# Editing an antibody against a response regulator

The starting design is an antibody Fv that lies across a helix and a neighbouring loop of its target, a response regulator from Deferribacterales. Every structure and outcome here is predicted; none comes from measurement.

Target: MTKDLSSLSILYVEDESVTRMAVTRVLQKRVGNIYPAKDGKEGLSMFLEHRPDMVLTDLQMPVMDGWEMISEIRKVAPAVPIIVISAYEYDNSDRTVSDSIVKPVIKDTLFEKIECCSK

Starting design: VH: QVHLVQSGAEVKEPGSSVTVSCKASGGDFFEDAYSWVRQAPGQGLEWMGGILLLVGTATSAQRFQGRVTFTADESTTTVYMDLSSLRSDDTAVYYCARGDWFIFSRGRIIIFYLTDSWGQGTLVTVSS VL: EIVMTQSPATLSLSSGERATLSCRASRSVGRQLAWYQQKPGQAPRLLIYDASKLATGFSARFAGSGSGTEFTLTISSLQSEDSAIYYCQQNYNQPPLTFGQGTKVEIK

This is the structural model for those sequences.
């Protein structure tokens, strides 16, 4: 069953502009609010301002990498769902993140992870 | 449910050009990727390239660069393959296929995923 | 470009036998490997994606396995409707997508 995501807000952090635009547009079709950010600094600023329900982030970014941003978010929102996107399988043994998506990101997989993490 | 309907068979002279159309219904025309795959008689499958309207870009396999163009018309939900300078070894069935996509880091490379949504094929015969 | 090599070219078996089809990539493709079934006069049908996931509409008699450079499609009990050409195809990290040359499966 497809969950209703129309009240969900997501911070989406991705440094590559074409990817950020494409994924944001796909998310906008089902998700209530999307806050796209180009790096960890902007992502953290948007998180503090908007307190989104969920974070979706690429791990490697030029200004503040995804791990630095996640660390700062956890100081103020220890339970917020965070899904990371990476080139490699991620060992979540320290339980820092809620889930991960190994590239390439396929629309069905993206929404499956969002639905699973959204309560 | 995705449906792809292609234009009819064509017989062409060497040196001419052909346009094959593929009308899509169902699905999300703007956000889905479209690939073209051909198959010469008795031969295997060969990916020619594809288009993704969402990012406004098309990619072709190197062996077709300079001869093939992929376009799309969002208002009619139709994708097109134009192949020029036809040779007898271009005789093949040309398939369009709808699929998913991934943009590799840095936005330079679109990876096209082929799915179960294929057109019926269009035979293009280039007379010898 | 990544070259996909299939073996054998033709596999002639009796109904009920186990068919094993091999696909080798010239470089690692991770798990970005699909299998297609094509019957005469028809478009290919997606059979296996992500190396091992069965597509909708196919029997669990079909199973895919492998990663990296070596992949296998297995048909556990060959039925007459399984007579077709099977193609492997990679979609790893850069164009072009490439197909193997195909394995024809026949019922004796």
């Amino acid at each position: 069953m497809t969950k209703d995501l129309s009240s969900l807000s997501i911070l989406y952090v991705e440094d590559e502009s074409v990817t950020r635009m494409a994924v944001t547009r796909v998310l906008q079709k089902r998700v209530g609010n999307i806050y796209p950010a180009k790096d960890g600094k902007e992502g953290l600023s948007m998180f503090l301002e908007h307190r989104p329900d969920m974070v979706l982030t690429d791990l490697q970014m030029p200004v503040m990498d995804g791990w630095e941003m996640i660390s700062e978010i956890r100081k103020v929102a220890p339970a917020v769902p965070i899904i990371v996107i990476s080139a490699y399988e991620y060992d979540n043994s320290d339980r820092t993140v809620s889930d991960s998506i190994v590239k390439p990101v396929i629309k069905d997989t993206l929404f499956e992870k969002i639905e699973c993490c959204s309560k | 449910q995705v449906h792809l309907v292609q234009s009819g068979a064509e017989v062409k002279e060497p040196g001419s050009s052909v346009t094959v159309s593929c009308k899509a219904s169902g699905g999300d025309f703007f956000e889905d990727a479209y690939s073209w795959v051909r198959q010469a008689p008795g031969q295997g499958l060969e990916w020619m390239g594809g288009i993704l309207l969402l990012v406004g870009t098309a990619t072709s396999a190197q062996r077709f660069q300079g001869r093939v163009t992929f376009t799309a018309d969002e208002s009619t939900t139709t994708v097109y393959m134009d192949l020029s300078s036809l040779r007898s070894d271009d005789t093949a069935v040309y398939y369009c296929a709808r699929g998913d996509w991934f943009i590799f880091s840095r936005g330079r490379i679109i990876i096209f995923y082929l799915t179960d949504s294929w057109g019926q094929g269009t035979l293009v015969t280039v007379s010898s | 470009e990544i070259v996909m090599t299939q073996s054998p070219a033709t596999l002639s078996l009796s109904s009920g036998e186990r068919a094993t089809l091999s696909c080798r990539a010239s470089r690692s493709v991770g798990r970005q490997l699909a299998w297609y079934q094509q019957k005469p006069g028809q478009a290919p049908r997606l059979l296996i994606y992500d190396a091992s996931k069965l597509a909708t509409g196919f029997s669990a008699r079909f199973a895919g396995s492998g990663s990296g450079t070596e992949f296998t499609l297995t048909i556990s009990s060959l039925q007459s409707e399984d007579s077709a050409i099977y193609y492997c195809q990679q979609n790893y990290n850069q164009p072009p997508l490439t197909f193997g040359q195909g394995t024809k499966v026949e019922i004796k």

Numbering is sequential along each chain, and binder residues are marked heavy or light. On the target helix, heavy Phe30, Glu31, Leu54, Val55 and Trp101 cover the stretch from Val18 to Lys29. Heavy Asp100, Phe102 and Tyr113 and light Gln32 meet the target loop from Lys103 to Ile106. Heavy Asp28 and Asp32 form salt bridges with target Lys29 and Lys107, respectively.

## 1. Heavy F30R+D100K+S105D

Given F30R+D100K+S105D, the mutant is expected to bind less well than the current lead, the starting design. Originally, heavy Phe30 rests on target Arg25, while heavy Asp100 and Ser105 hydrogen-bond to the backbone of target Lys107 and to Lys103, respectively. The mutant cannot be placed reliably. Adding positive charges near basic residues may be unfavourable, but no edit is isolated.

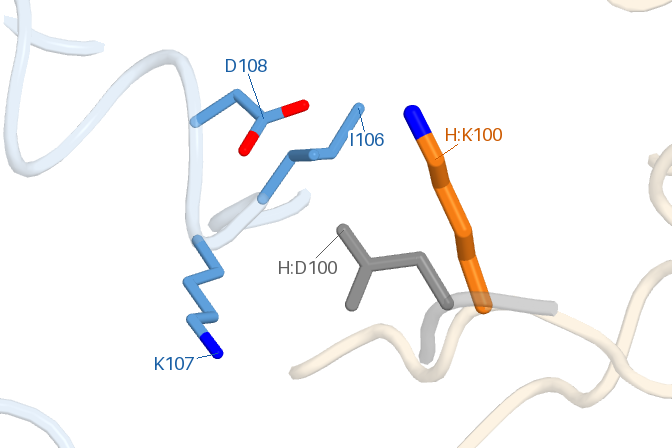
Heavy D100K near target Ile106, Lys107 and Asp108, with the old side chain gray, the new one orange and target residues blue. Here and below, any dashes link polar atoms that lie close in one sampled model; the description keeps to bonds found in a majority of the models.

## 2. Heavy L54F+D100N

The L54F+D100N mutant is predicted to bind less strongly than the current lead. Heavy Leu54, in CDR-H2, lies against target Ala22 and Arg25. Phenylalanine adds bulk there, while asparagine removes the charge near target Lys107. With no dependable pose, either could be responsible.

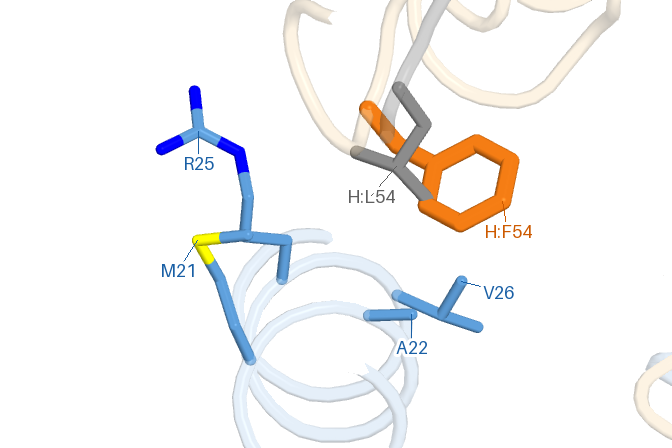
Heavy L54F beside target Met21, Ala22, Arg25 and Val26.

## 3. Heavy D32A+L54Y+R106N

After D32A+L54Y+R106N, predicted affinity is lower. Alanine cannot keep heavy Asp32's salt bridge to target Lys107, tyrosine again enlarges heavy position 54, and asparagine replaces an arginine that only grazes target Glu16. The binding geometry is too uncertain to separate their effects.

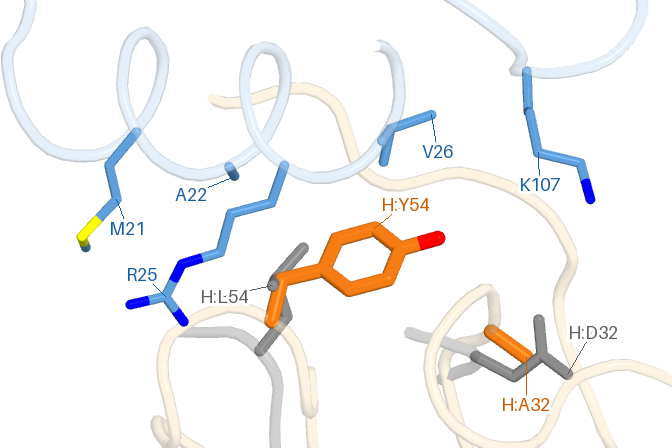
Heavy L54Y and D32A with target Ala22, Arg25, Val26 and Lys107.

## 4. Heavy T57L + light N93D

Owing to heavy T57L + light N93D, the modelled complex strengthens greatly, and this mutant becomes the current lead. Neither position touches the target consistently, before or after, so the effect is presumably indirect.

In CDR-H3, heavy Ile103 gains a backbone-to-backbone hydrogen bond with target Val105, heavy Phe102 reaches target Ile106, and heavy Asp100 pairs with target Lys107. Meanwhile, heavy Asp32 loses that lysine, and heavy Glu31 leaves target Val26 and Lys29.

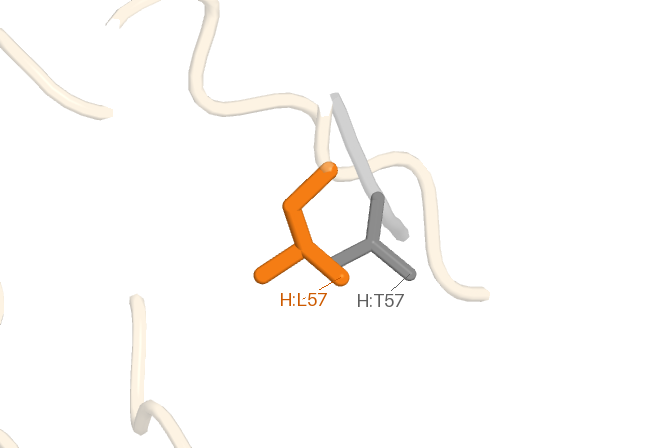
Heavy T57L, with no target residue near enough to draw.

## 5. Heavy L53P+F102Y

Given L53P+F102Y, the mutant is expected to fall short of the current lead. Heavy Tyr102 sits on target Pro104 and Ile106 as phenylalanine does, and heavy position 53 makes no lasting contact either way. Heavy Ile103 gains target Val23, but heavy Asp100 loses its salt bridge. Proline might strain CDR-H2, although the contacts do not show this.

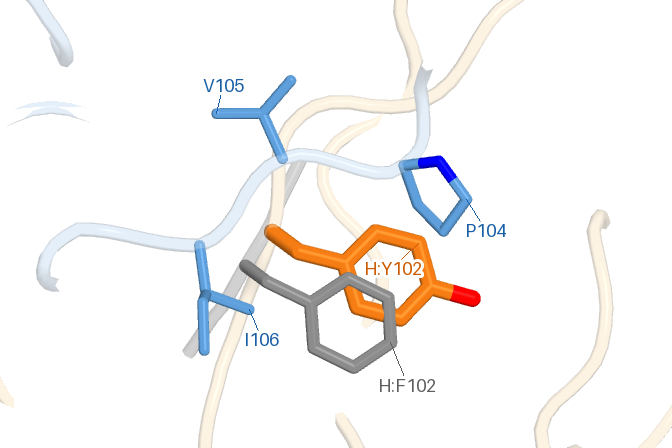
Heavy F102Y against target Pro104, Val105 and Ile106.

## 6. Heavy F102Y+F104D+L114V

The F102Y+F104D+L114V mutant is predicted to bind more strongly and becomes the current lead. Heavy Tyr102 keeps target Pro104, though not Ile106 in this model. Heavy position 104 still only brushes target Lys103 and Pro104, and heavy 114 remains without stable contact.

Elsewhere, heavy Glu31 and Leu54 gain packing on target Val26, and the glutamate pairs with target Arg30. Heavy Asp100's salt bridge disappears here too, so it seems dispensable. No single edit can be credited, though tyrosine appears tolerated.

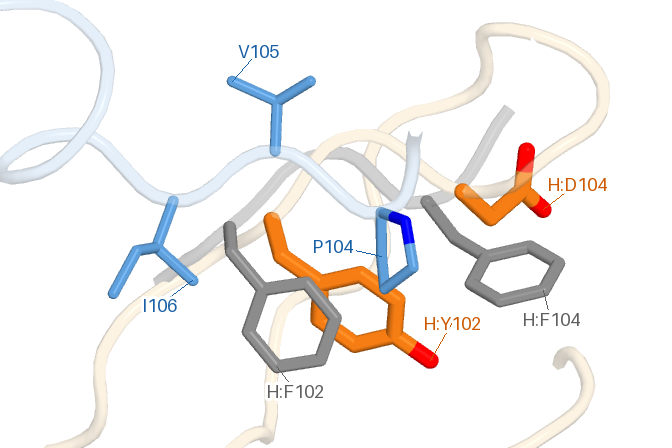
Heavy F102Y and F104D near target Pro104, Val105 and Ile106.

## 7. Heavy E31W

After E31W, predicted affinity is much lower. In the current lead, heavy Glu31 in CDR-H1 leans on target Val26 and Lys29 and forms salt bridges with target Lys29, Arg30 and Lys107. Tryptophan is bulky and uncharged, and the mutant finds no trustworthy pose, suggesting that this basic cluster needs an acidic partner.

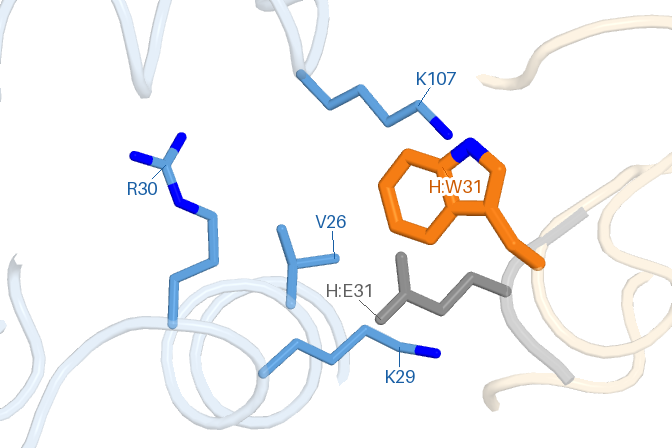
Heavy E31W among target Val26, Lys29, Arg30 and Lys107.

## 8. Heavy G107Y

Owing to G107Y, the modelled complex weakens sharply. Heavy Gly107 hydrogen-bonds through its backbone to target Thr19. Tyrosine gives this up, instead touching target Glu16 and hydrogen-bonding to target Asp58 and Lys103. Heavy Ile109 also loses target Thr19, and heavy Glu31 loses target Arg30. The ring probably displaces CDR-H3, costing more than its new contacts repay.

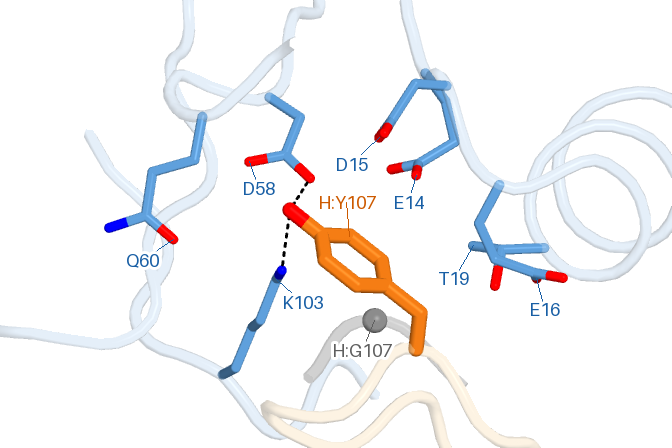
Heavy G107Y near target Glu16, Thr19, Asp58 and Lys103.

## 9. Heavy I103G

Given I103G, the mutant is expected to bind far less well than the current lead. Heavy Ile103 packs against target Thr19 and Val105 and bonds to the latter's backbone. Glycine retains only a faint touch on Thr19, and a restored salt bridge between heavy Asp32 and target Lys107 does not compensate. The isoleucine likely both fills space and steadies the backbone.

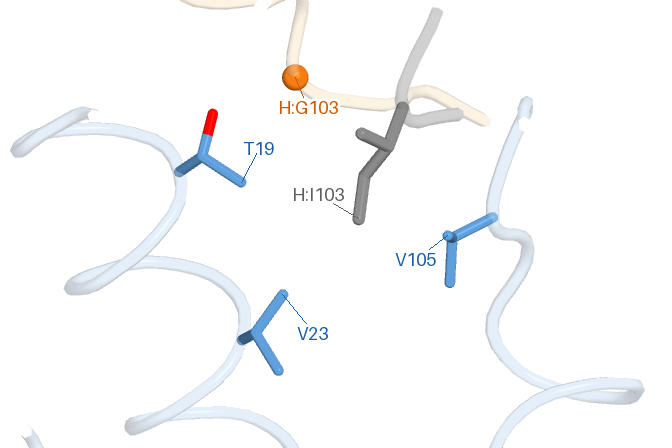
Heavy I103G with target Thr19, Val23 and Val105.

## 10. Heavy I110S

The I110S mutant is predicted to bind more strongly and is carried forward as the current lead. Neither residue at this CDR-H3 position holds a contact with the target, so the contacts leave the gain unexplained. A small polar side chain may simply suit the antibody loop better.

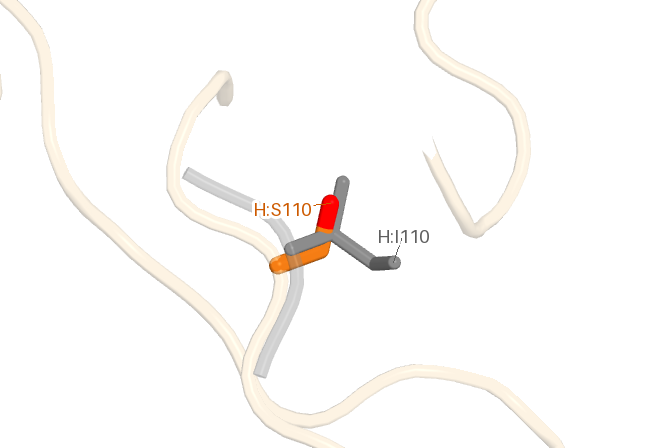
Heavy I110S, with no target residue within drawing range.

## 11. Heavy E31D+I103E

After E31D+I103E, computed affinity is far lower. The shorter heavy Asp31 pairs only with target Lys29, losing Val26, Arg30 and Lys107, which suggests that reach matters alongside charge. Heavy Glu103 keeps isoleucine's contacts and adds a salt bridge to target Lys103, but approaches the like charges of target Glu14 and Asp58. Heavy Leu54 and Tyr102 also lose some packing. Either edit could be costly.

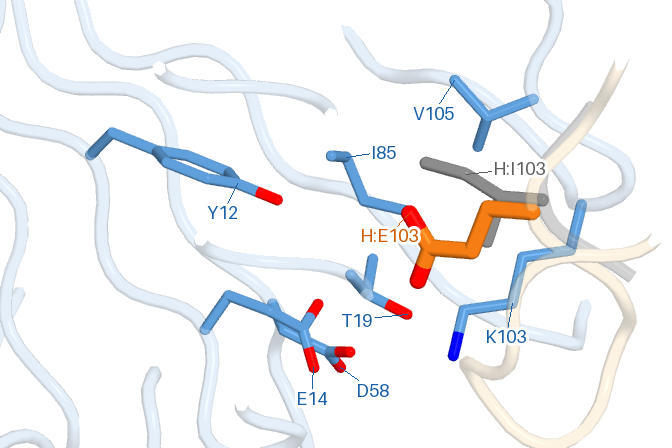
Heavy I103E among target Glu14, Thr19, Asp58, Lys103 and Val105.

## 12. Heavy E31R+L54N

Owing to E31R+L54N, the modelled complex weakens markedly. Heavy Arg31 forfeits the glutamate's salt bridges and places positive charge beside target Lys29. Heavy Asn54 stays on target Arg25 but loses Val26 and trades packing on Ala22 for a hydrogen bond to its backbone. Heavy Asp100 regains target Lys107, evidently too little to offset the combined changes.

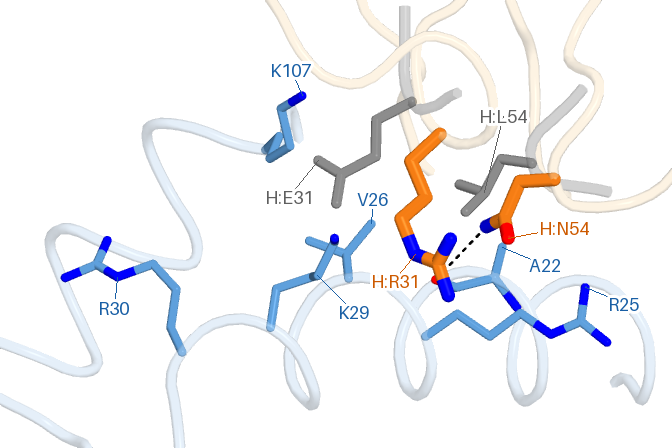
Heavy E31R and L54N with target Ala22, Arg25, Val26, Lys29, Arg30 and Lys107.

## 13. Heavy V55L+I103M

Given V55L+I103M, the mutant is expected to fall well short of the current lead. Heavy Leu55 keeps valine's contacts with target Val18 and Ala22 but loses Met21. Heavy Met103 preserves the backbone bond and the contact with target Thr19, yet shifts its packing from target Val105 to Ile85 and Lys103. Both edits are hydrophobic, so shape probably matters at one or both sites.

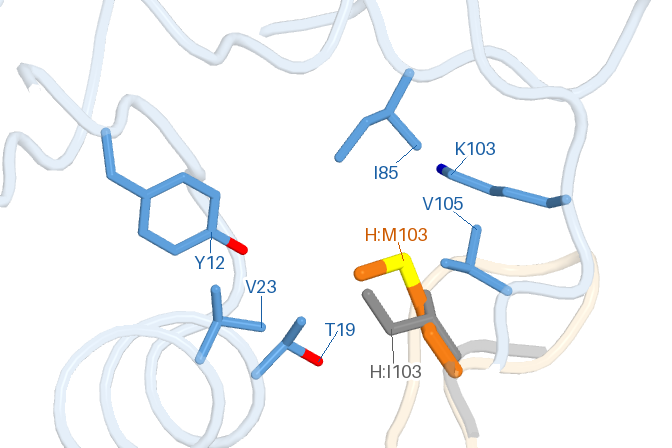
Heavy I103M among target Thr19, Ile85, Lys103 and Val105.

## 14. Heavy L54D

The L54D mutant is predicted to bind much less strongly than the current lead. Heavy Asp54 forms a salt bridge with target Arg25, but loses leucine's backbone hydrogen bond to it and the packing on target Ala22 and Val26. Heavy Val55 and Glu31 also lose target Val18 and Arg30, respectively. Nonpolar fit apparently matters more here than charge pairing.

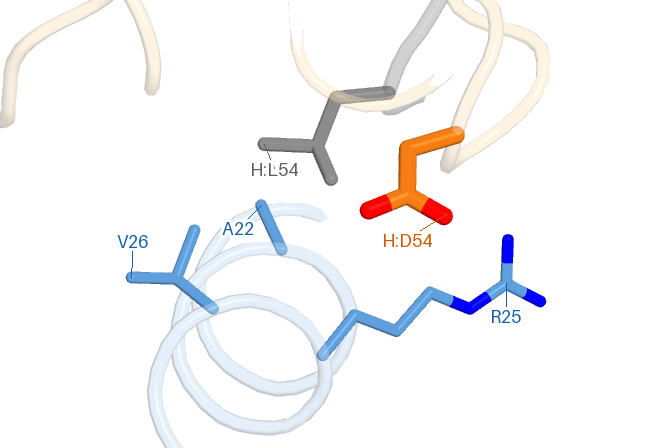
Heavy L54D beside target Ala22, Arg25 and Val26.

## What the target wants from a binder

The best design is mutant 10, carrying heavy T57L+F102Y+F104D+I110S+L114V and light N93D. Its modelled interface is confident, and its predicted binding far exceeds that of the start.

Final design: VH: QVHLVQSGAEVKEPGSSVTVSCKASGGDFFEDAYSWVRQAPGQGLEWMGGILLLVGLATSAQRFQGRVTFTADESTTTVYMDLSSLRSDDTAVYYCARGDWYIDSRGRISIFYVTDSWGQGTLVTVSS VL: EIVMTQSPATLSLSSGERATLSCRASRSVGRQLAWYQQKPGQAPRLLIYDASKLATGFSARFAGSGSGTEFTLTISSLQSEDSAIYYCQQNYDQPPLTFGQGTKVEIK

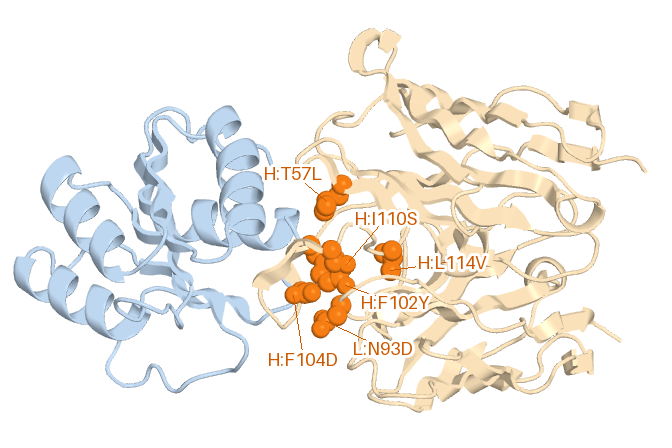
The whole final complex, with the target pale blue, the binder pale orange and the changed side chains as orange spheres.

The predictions favor nonpolar cover on the target helix: heavy Leu54, Val55, Trp101 and Ile109 over the stretch from Val18 to Val26. At the basic cluster of target Lys29, Arg30 and Lys107, they favor a long acidic side chain, heavy Glu31, with heavy Asp28 also pairing with Lys29. Along the target loop, aromatic heavy Tyr102 and Tyr113 cover Ile106, with Tyr102 also on Pro104. Branched, hydrophobic heavy Ile103 joins target Thr19 and Val105, while heavy Gly107 lets the backbone approach Thr19.

They disfavor bulk at heavy 107, loss of the side chain at heavy 103, and replacing heavy Glu31 or Leu54, although several of those replacements come only in combination. New salt bridges do not appear to repay lost packing. The predicted gains come largely from positions with little direct contact, so these are the places to vary while preserving the core.